Reading mutations in a minibinder for SdpR

The target is the bacterial transcriptional repressor SdpR.

Target sequence: MVDGFAVLADDTRRRILDLLRQAPRDVGEIVRALGLSQPNVSKHLRVLREAGLVEAGVEGRRRVYRLTDVPLRDVEEWLRPYRERWVRHFDALEEHLDRRRAHRESETETETEAETDADGAEADR

Starting binder sequence: PSEREILKREVKELIFEFLMKNADSIREESKKINGPDAPDFTEKDFDDLADFFADVIADLMLQ

The predicted pose of the binder on its target:
């Protein structure tokens, strides 16, 4: 956890990650966006990859880098015990997010809602 | 303020507090990664770092 923070104490690496949060990028795209040399960008990408913050894939002849979420999950888990401070402020937020996830899932599996129509008519009695 | 803004603010405060409590350890680890010539980072650098992580964590929690 401390090592993930130490890696991102460098402003250039944060700028690289901001680009990767938008979309996967190859080195040339990062070089052009940041105005840095390719050796400099490649050095930063190596540090980020070794820290588990990015991963590289091959797309034809190009290396495409993308953000991973593994080290950030560690930060999220560390923050979980502080959830008590958030409960009253975030009850609506978490309920809202759960409804949105359930709604997306039920759009693909809508069979259970047909039962409600049948039972609803009888419950009015 | 939006639910994302509230979440980000709370997460940022916790991360910033952690960074300041562990500042010496983070600076030492940064020297191993960035070399001895890397600039020392200030309280503002830690604030910027906390802000960055809070954005990322808020997005992950809201997925």
């Amino acid at each position: 956890m401390v090592d993930g923070f130490a890696v991102l104490a460098d402003d250039t690496r944060r700028r690289i990650l901001d680009l990767l949060r938008q979309a996967p990028r190859d080195v040339g795209e990062i070089v052009r966006a940041l105005g840095l040399s390719q050796p400099n960008v490649s050095k930063h990408l190596r540090v980020l990859r070794e820290a588990g913050l990015v991963e590289a894939g091959v797309e034809g002849r190009r290396r495409v880098y993308r953000l991973t979420d593994v080290p950030l999950r560690d930060v999220e888990e560390w923050l979980r015990p502080y959830r008590e401070r958030w409960v009253r402020h975030f009850d609506a937020l978490e309920e809202h997010l759960d409804r949105r996830r359930a709604h997306r899932e039920s759009e693909t599996e809508t069979e259970t809602e047909a039962e409600t129509d049948a039972d609803g008519a009888e419950a009015d009695r | 303020p939006s639910e994302r803004e509230i979440l980000k603010r709370e997460v940022k405060e916790l991360i910033f507090e952690f960074l300041m409590k562990n500042a010496d350890s983070i600076r030492e680890e940064s020297k191993k990664i960035n070399g001895p010539d890397a600039p020392d980072f200030t309280e503002k650098d830690f604030d910027d770092l906390a802000d960055f992580f809070a954005d990322v964590i808020a997005d992950l929690m809201l997925q």

All structures and binding effects described here are computed predictions rather than measurements.

1. Problem: Would you keep the E10I variant or drop it? Solution: Either would do, as predicted binding doesn't shift. In the binder's first helix, Glu10 rests against target Trp86, whereas isoleucine finds no steady partner. Binder Leu14 also loses target Tyr82, while binder Glu29 gains target Val2. The starting design remains the template, the best design so far and the one on which the next mutation is made.

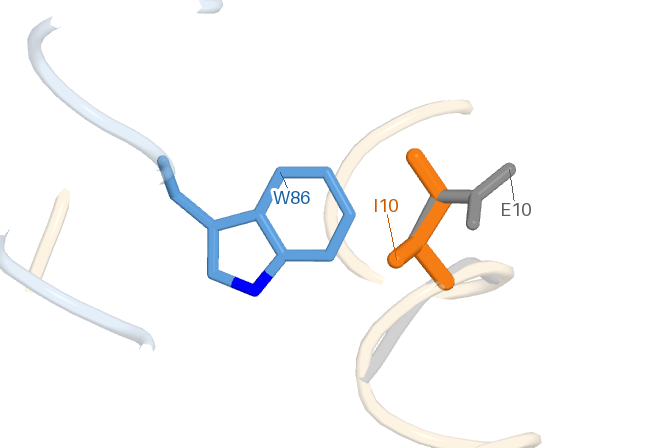
E10I beside target Trp86, with the old binder laid onto the new pose, the old side chain gray, the new one orange and the target blue. The close-ups each come from a single predicted structure, whose polar contacts are dashed; only those that persist from model to model count as bonds in the text.

2. Problem: What does L7F do to the strength of the complex? Solution: Nothing notable is predicted. Leu7, in the binder's first helix, lies against target Phe90. The larger phenylalanine makes no lasting contact, and binder Met61 loses target Trp86. These contacts seem dispensable here, and the template keeps leucine.

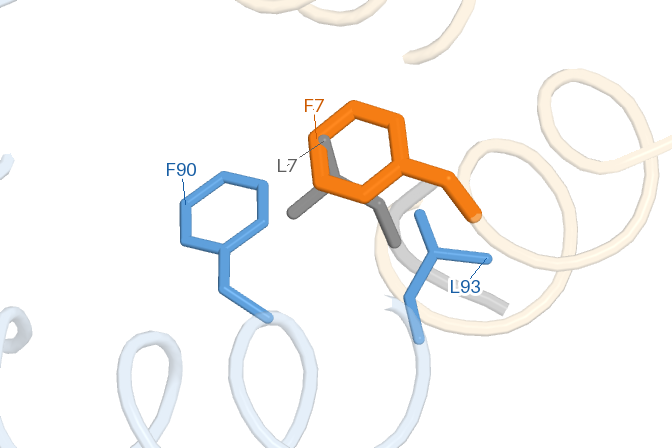
L7F with target Phe90 and Leu93.

3. Problem: If E3K were made, would you call the result a stronger or weaker binder? Solution: Stronger, according to the prediction. Near the start of the binder's first helix, Glu3 touches target Leu93. Lysine instead lies against target Phe90 and forms a salt bridge with target Glu94. Removing a negative charge near that glutamate may matter as much as adding a positive one. E3K joins the template.

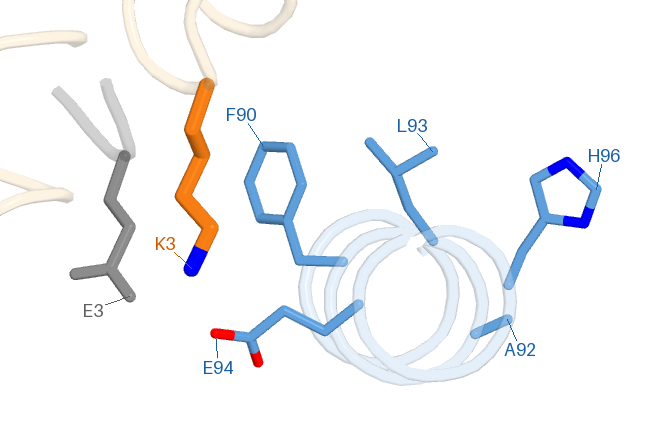
E3K with target Phe90, Leu93 and Glu94.

4. Problem: Does P36E impair binding to the target? Solution: No, predicted binding is left intact. Position 36 lies in the binder's loop, where neither proline nor glutamate holds on to the target. Elsewhere, target Leu79 trades binder Ile57 for binder Met61. The template keeps proline.

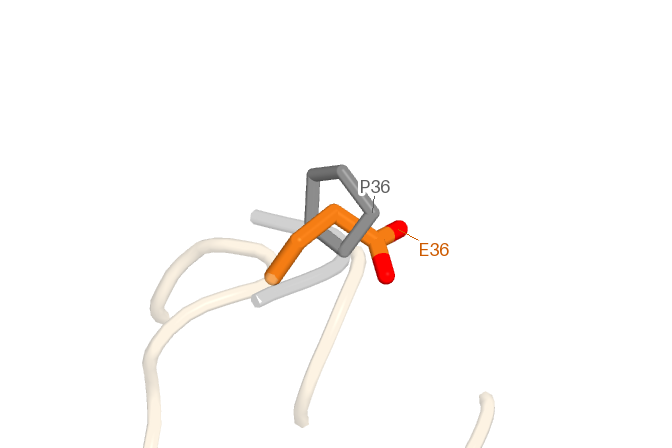
P36E, with no target residue near enough to be drawn.

5. Problem: Suppose you are thinking about K3L for the binder. Is it worth it? Solution: Not for binding, where no change is expected. Leucine gives up target Phe90 and the salt bridge to Glu94 in exchange for Leu93, while binder Phe18 gains target Val2 and binder Met61 gains target Leu79. The bridge therefore looks optional, although Lys3 stays in the template.

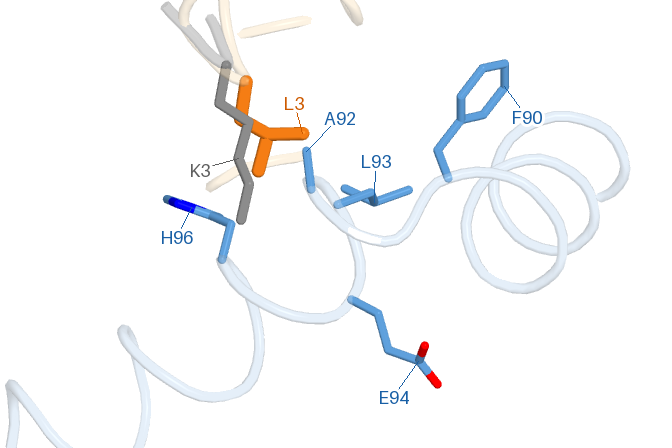
K3L with target Phe90, Leu93 and Glu94.

6. Problem: Does the V11F variant lose affinity for the target? Solution: No, its predicted affinity is preserved. Val11, in the binder's first helix, touches target Trp86, whereas phenylalanine reaches target Leu79 and Arg83. Binder Met61 also loses that tryptophan, so the new packing may simply offset the old. The template keeps valine.

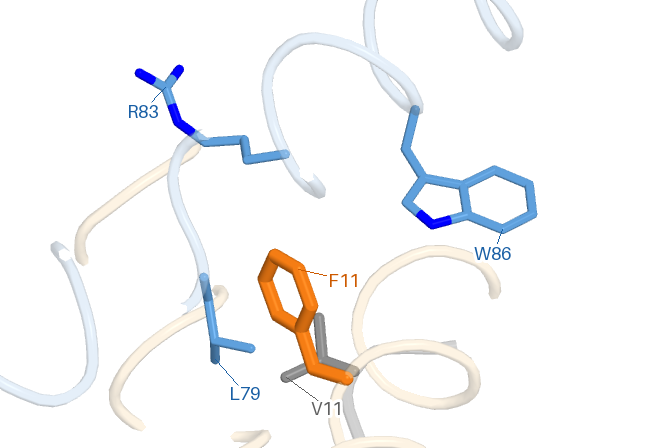
V11F with target Leu79, Arg83 and Trp86.

7. Problem: Would you keep the F41L variant or drop it? Solution: Keep it, because predicted binding improves greatly. This binder loop residue sits against target Ala9 both before and after the mutation, so the contacts don't explain the gain. Perhaps leucine fits beside the target helix more easily than a broad, rigid ring. The template now carries E3K and F41L.

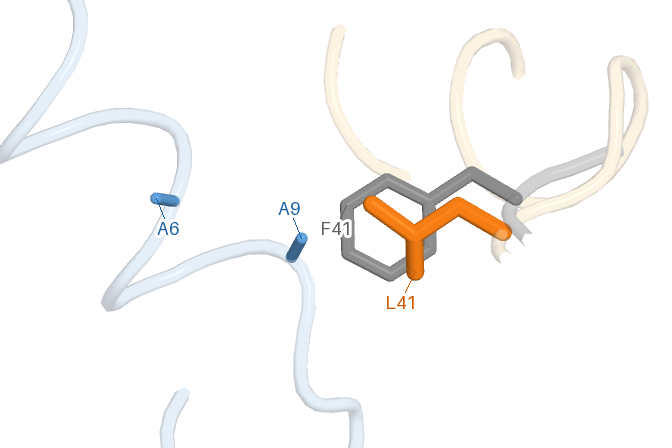
F41L with target Ala6 and Ala9.

8. Problem: What does K3V do to the strength of the complex? Solution: Its computed strength hardly moves. Like leucine, valine at binder position 3 settles against target Leu93 and gives up target Phe90 and Glu94. Both uncharged residues match lysine, which suggests that the earlier gain comes mainly from removing glutamate. The template is unchanged.

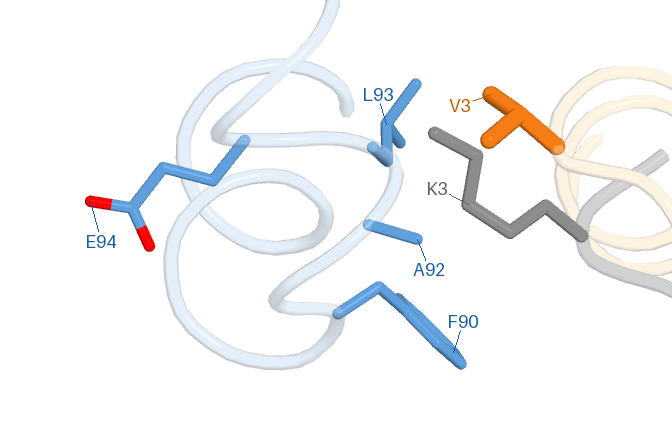
K3V with target Phe90, Leu93 and Glu94.

9. Problem: If I15F were made, would you call the result a stronger or weaker binder? Solution: Weaker, by prediction. Both side chains reach from the binder's first helix to target Phe5 and Trp78. With phenylalanine, however, binder Glu10 loses target Trp86 and binder Met61 loses target Arg83. The ring may be too bulky for this spot, nudging other parts of the interface apart. The template keeps Ile15.

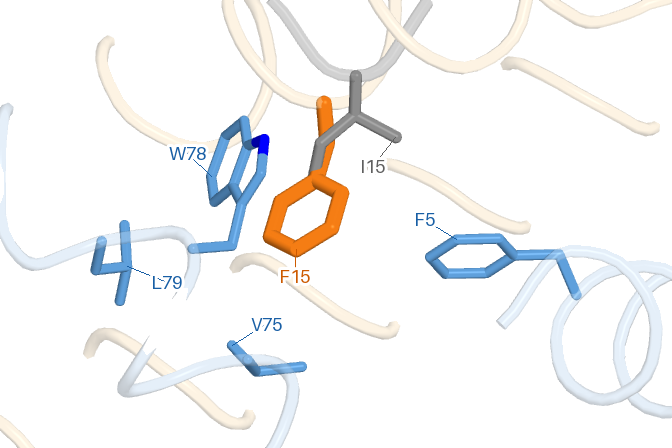
I15F with target Phe5, Val75, Trp78 and Leu79.

10. Problem: Does S30Y impair binding to the target? Solution: No, modelled binding holds steady. Ser30, late in the binder's first helix, only grazes target Ala6, while tyrosine spreads across target Ala6, Ala9 and Asp10. Covering more surface brings no evident reward here, and the template keeps serine.

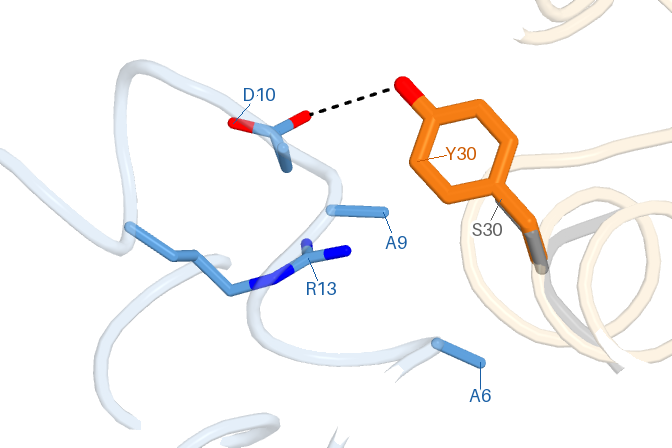
S30Y with target Ala6, Ala9, Asp10 and Arg13.

11. Problem: Suppose you are considering F53A. Is it worth it? Solution: Probably, yes, since a gain in binding is predicted. Phe53, in the binder's second helix, presses against target Phe5, Leu8, Leu72 and Val75. Alanine merely brushes target Phe5 and Leu72, but neighbouring binder Phe52 now reaches target Leu8. Although the ring suits this hydrophobic patch chemically, it may overfill the space and keep its neighbours from settling. F53A joins E3K and F41L in the template.

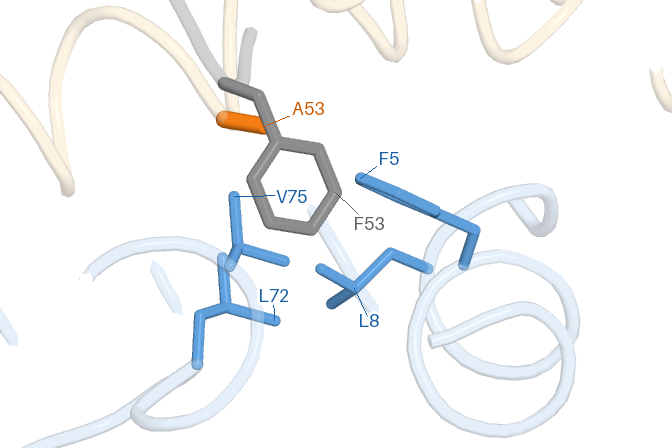
F53A with target Phe5, Leu8, Leu72 and Val75.

12. Problem: Does the L49W variant lose affinity for the target? Solution: Yes, a large loss is predicted. Leu49, in the binder's second helix, nestles against target Phe5, Leu8 and Ala9. Tryptophan keeps these partners and adds target Arg14 and Val75. Binder Phe52 shifts from target Arg14 to Arg21, and binder Asp45 and Asp55 form salt bridges with those arginines, respectively. The added contacts don't explain the loss, though the rearrangement may reflect crowding by the ring. The template keeps leucine.

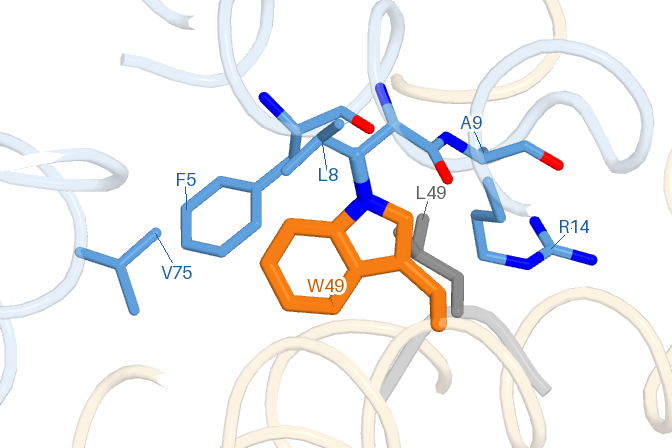
L49W with target Phe5, Leu8, Ala9, Arg14 and Val75.

13. Problem: Would you keep the S30E variant or drop it? Solution: Either way, predicted binding is about the same. Binder Ser30 skims target Ala6, and glutamate only skims target Ala6 and Ala9. Binder Ile26 gains target Val2, and binder Asn34 gains a hydrogen bond to target Asp10, without evident benefit. Position 30 appears tolerant, and serine stays.

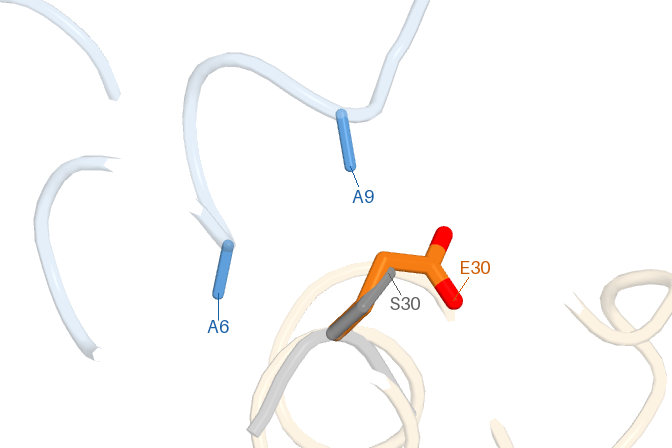
S30E with target Ala6 and Ala9.

14. Problem: What does L49Y do to the strength of the complex? Solution: It is predicted to weaken it greatly. Binder Leu49 fits against target Phe5, Leu8 and Ala9, but the tyrosine variant cannot be placed reliably on the target, so its contacts are unknown. Taken with tryptophan, the result suggests that this site has no room for a large aromatic ring. Leu49 stays.

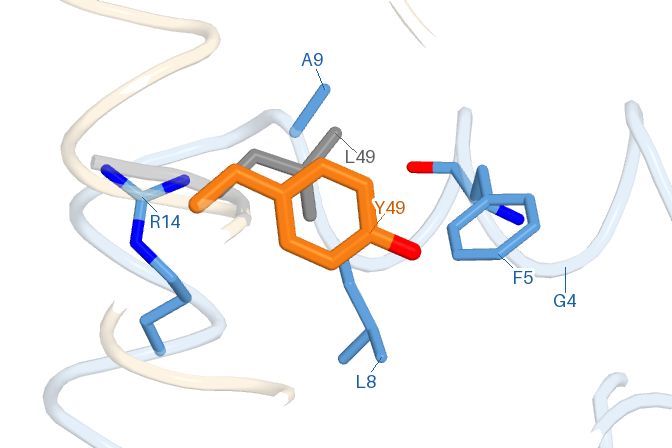
L49Y with target Phe5, Leu8, Ala9 and Arg14.

15. Problem: If F52Y were made, would you call the result a stronger or weaker binder? Solution: Neither, as predicted binding is comparable to before. Phe52, in the binder's second helix, contacts target Leu8, Arg14, Leu17 and Asp18. Tyrosine stays against target Arg14 and forms hydrogen bonds to Asp18 and Arg21. Meanwhile target Arg21 loses its packing with binder Val56 and its salt bridge with binder Asp59. The gains and losses seem to cancel, and the template keeps phenylalanine.

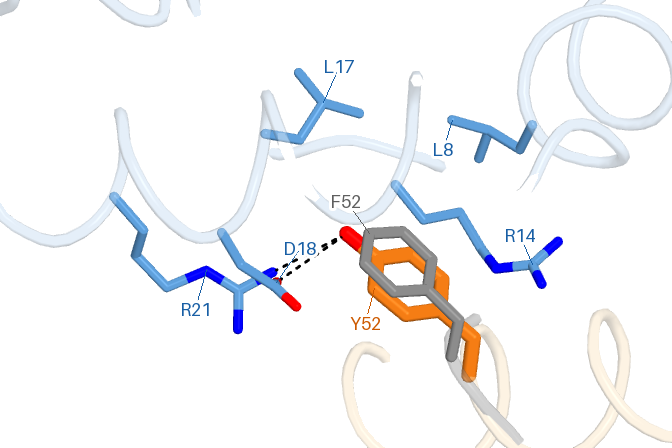
F52Y with target Leu8, Arg14, Leu17, Asp18 and Arg21.

16. Problem: Does L19M impair binding to the target? Solution: No, binding is expected to remain intact. Leucine and methionine both meet target Phe5 from the binder's first helix, as befits hydrophobic side chains of similar size. Binder Ile15 gains target Val75, binder Ser25 and Ile26 gain target Val2, and binder Val56 loses target Arg21. The template keeps Leu19.

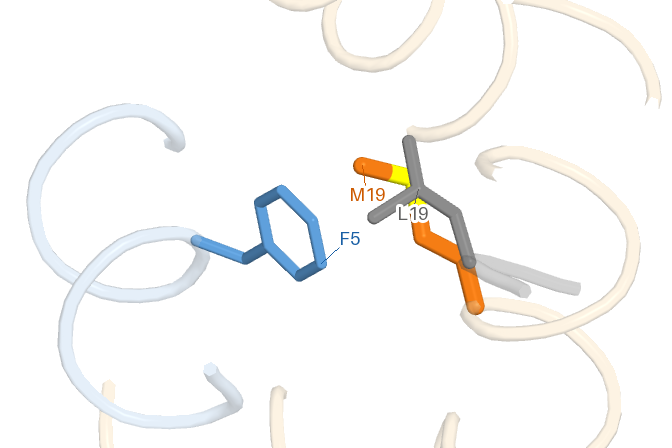
L19M with target Phe5.

17. Problem: Suppose you are weighing L49M. Is it worth it? Solution: Not for binding, which is predicted to stay level. Methionine retains leucine's contacts with target Phe5 and Ala9 but loses Leu8. Binder Ser25 and Ile26 gain target Val2, and Ile26 leaves target Phe5. A flexible chain of about leucine's size apparently fits where the large rings do not. The template is unchanged.

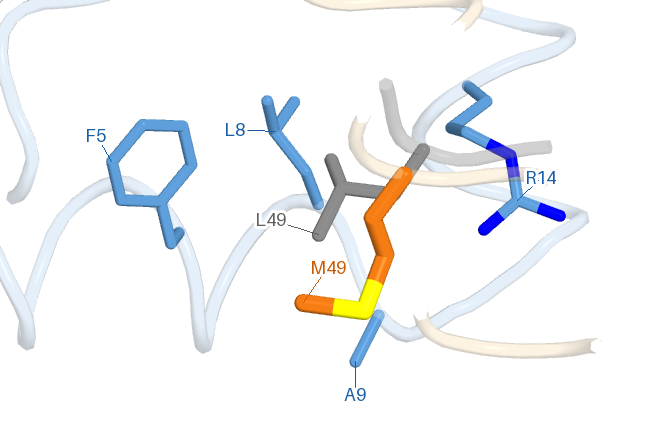
L49M with target Phe5, Leu8, Ala9 and Arg14.

18. Problem: Does the D55E variant lose affinity for the target? Solution: No, computed affinity is preserved. Asp55, in the binder's second helix, makes only glancing contact with target Arg21. Glutamate has the same charge and, despite its extra length, does likewise. The template keeps aspartate.

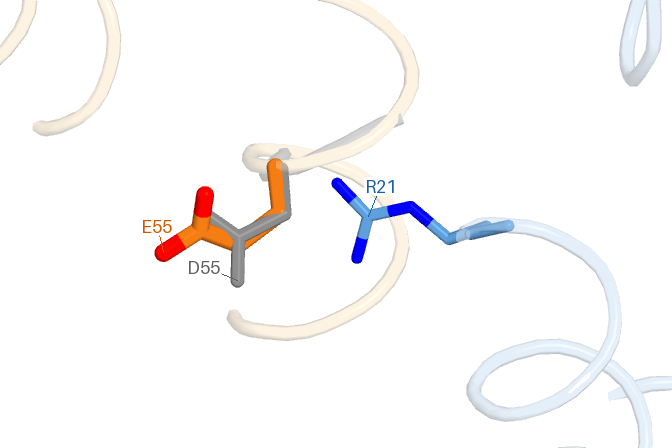
D55E with target Arg21.

19. Problem: Would you keep the L14P variant or drop it? Solution: For predicted binding, it makes little difference. Leu14, in the binder's first helix, contacts target Leu79, Tyr82 and Trp86, and proline exchanges the last of these for target Trp78. Proline usually disrupts helices, so this neutral result deserves caution. The template keeps leucine.

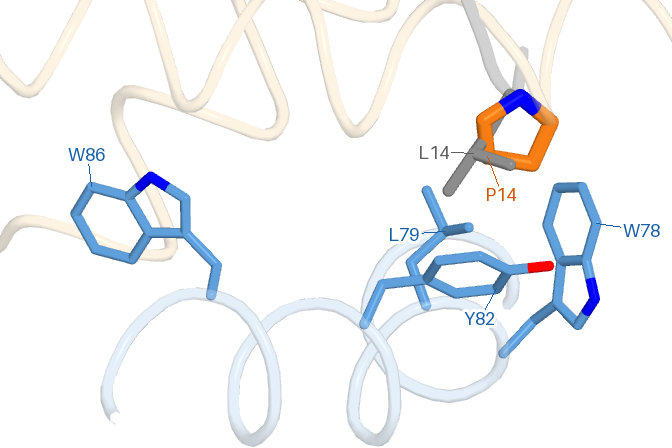
L14P with target Trp78, Leu79, Tyr82 and Trp86.

The best design in the series carries E3K, F41L and F53A, and is predicted to bind far better than the start.

Final binder sequence: PSKREILKREVKELIFEFLMKNADSIREESKKINGPDAPDLTEKDFDDLADFAADVIADLMLQ

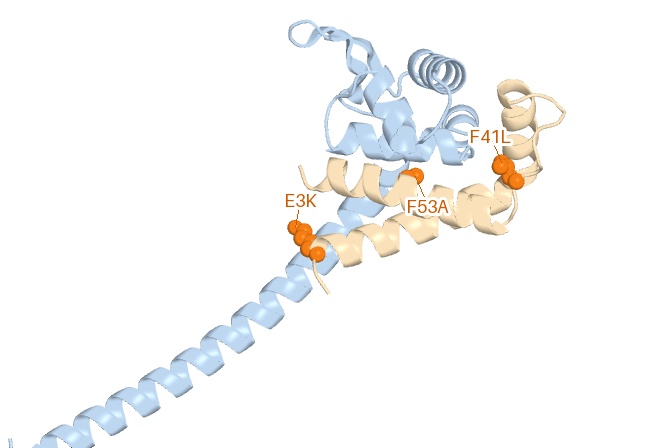
The final complex, with the target pale blue, the binder pale orange and the side chains that differ from the start as orange spheres.

Against SdpR, the predictions favor a hydrophobic face whose side chains are sized to fit. Binder Ile15, Phe18, Leu19, Ile26 and Leu49 gather around target Phe5, while binder Leu7, Glu10, Val11, Leu14 and Met61 meet target Trp86. Binder Phe52 covers target Leu8, Arg14, Leu17 and Asp18, and tyrosine scores comparably there. Among the modelled polar contacts, binder Asn34 forms a hydrogen bond to target Arg13, and binder Asp59 pairs with target Arg21.

On the binder, the predictions favor leucine or methionine at 49, isoleucine at 15, leucine at 41 and alanine at 53. Position 3 does comparably with lysine, leucine or valine, and less well with glutamate. Positions 30, 36 and 55 are indifferent to the mutations tried. Above all, the predictions argue against tryptophan or tyrosine at 49 and phenylalanine at 15, 41 or 53, even where the ring touches more of the target.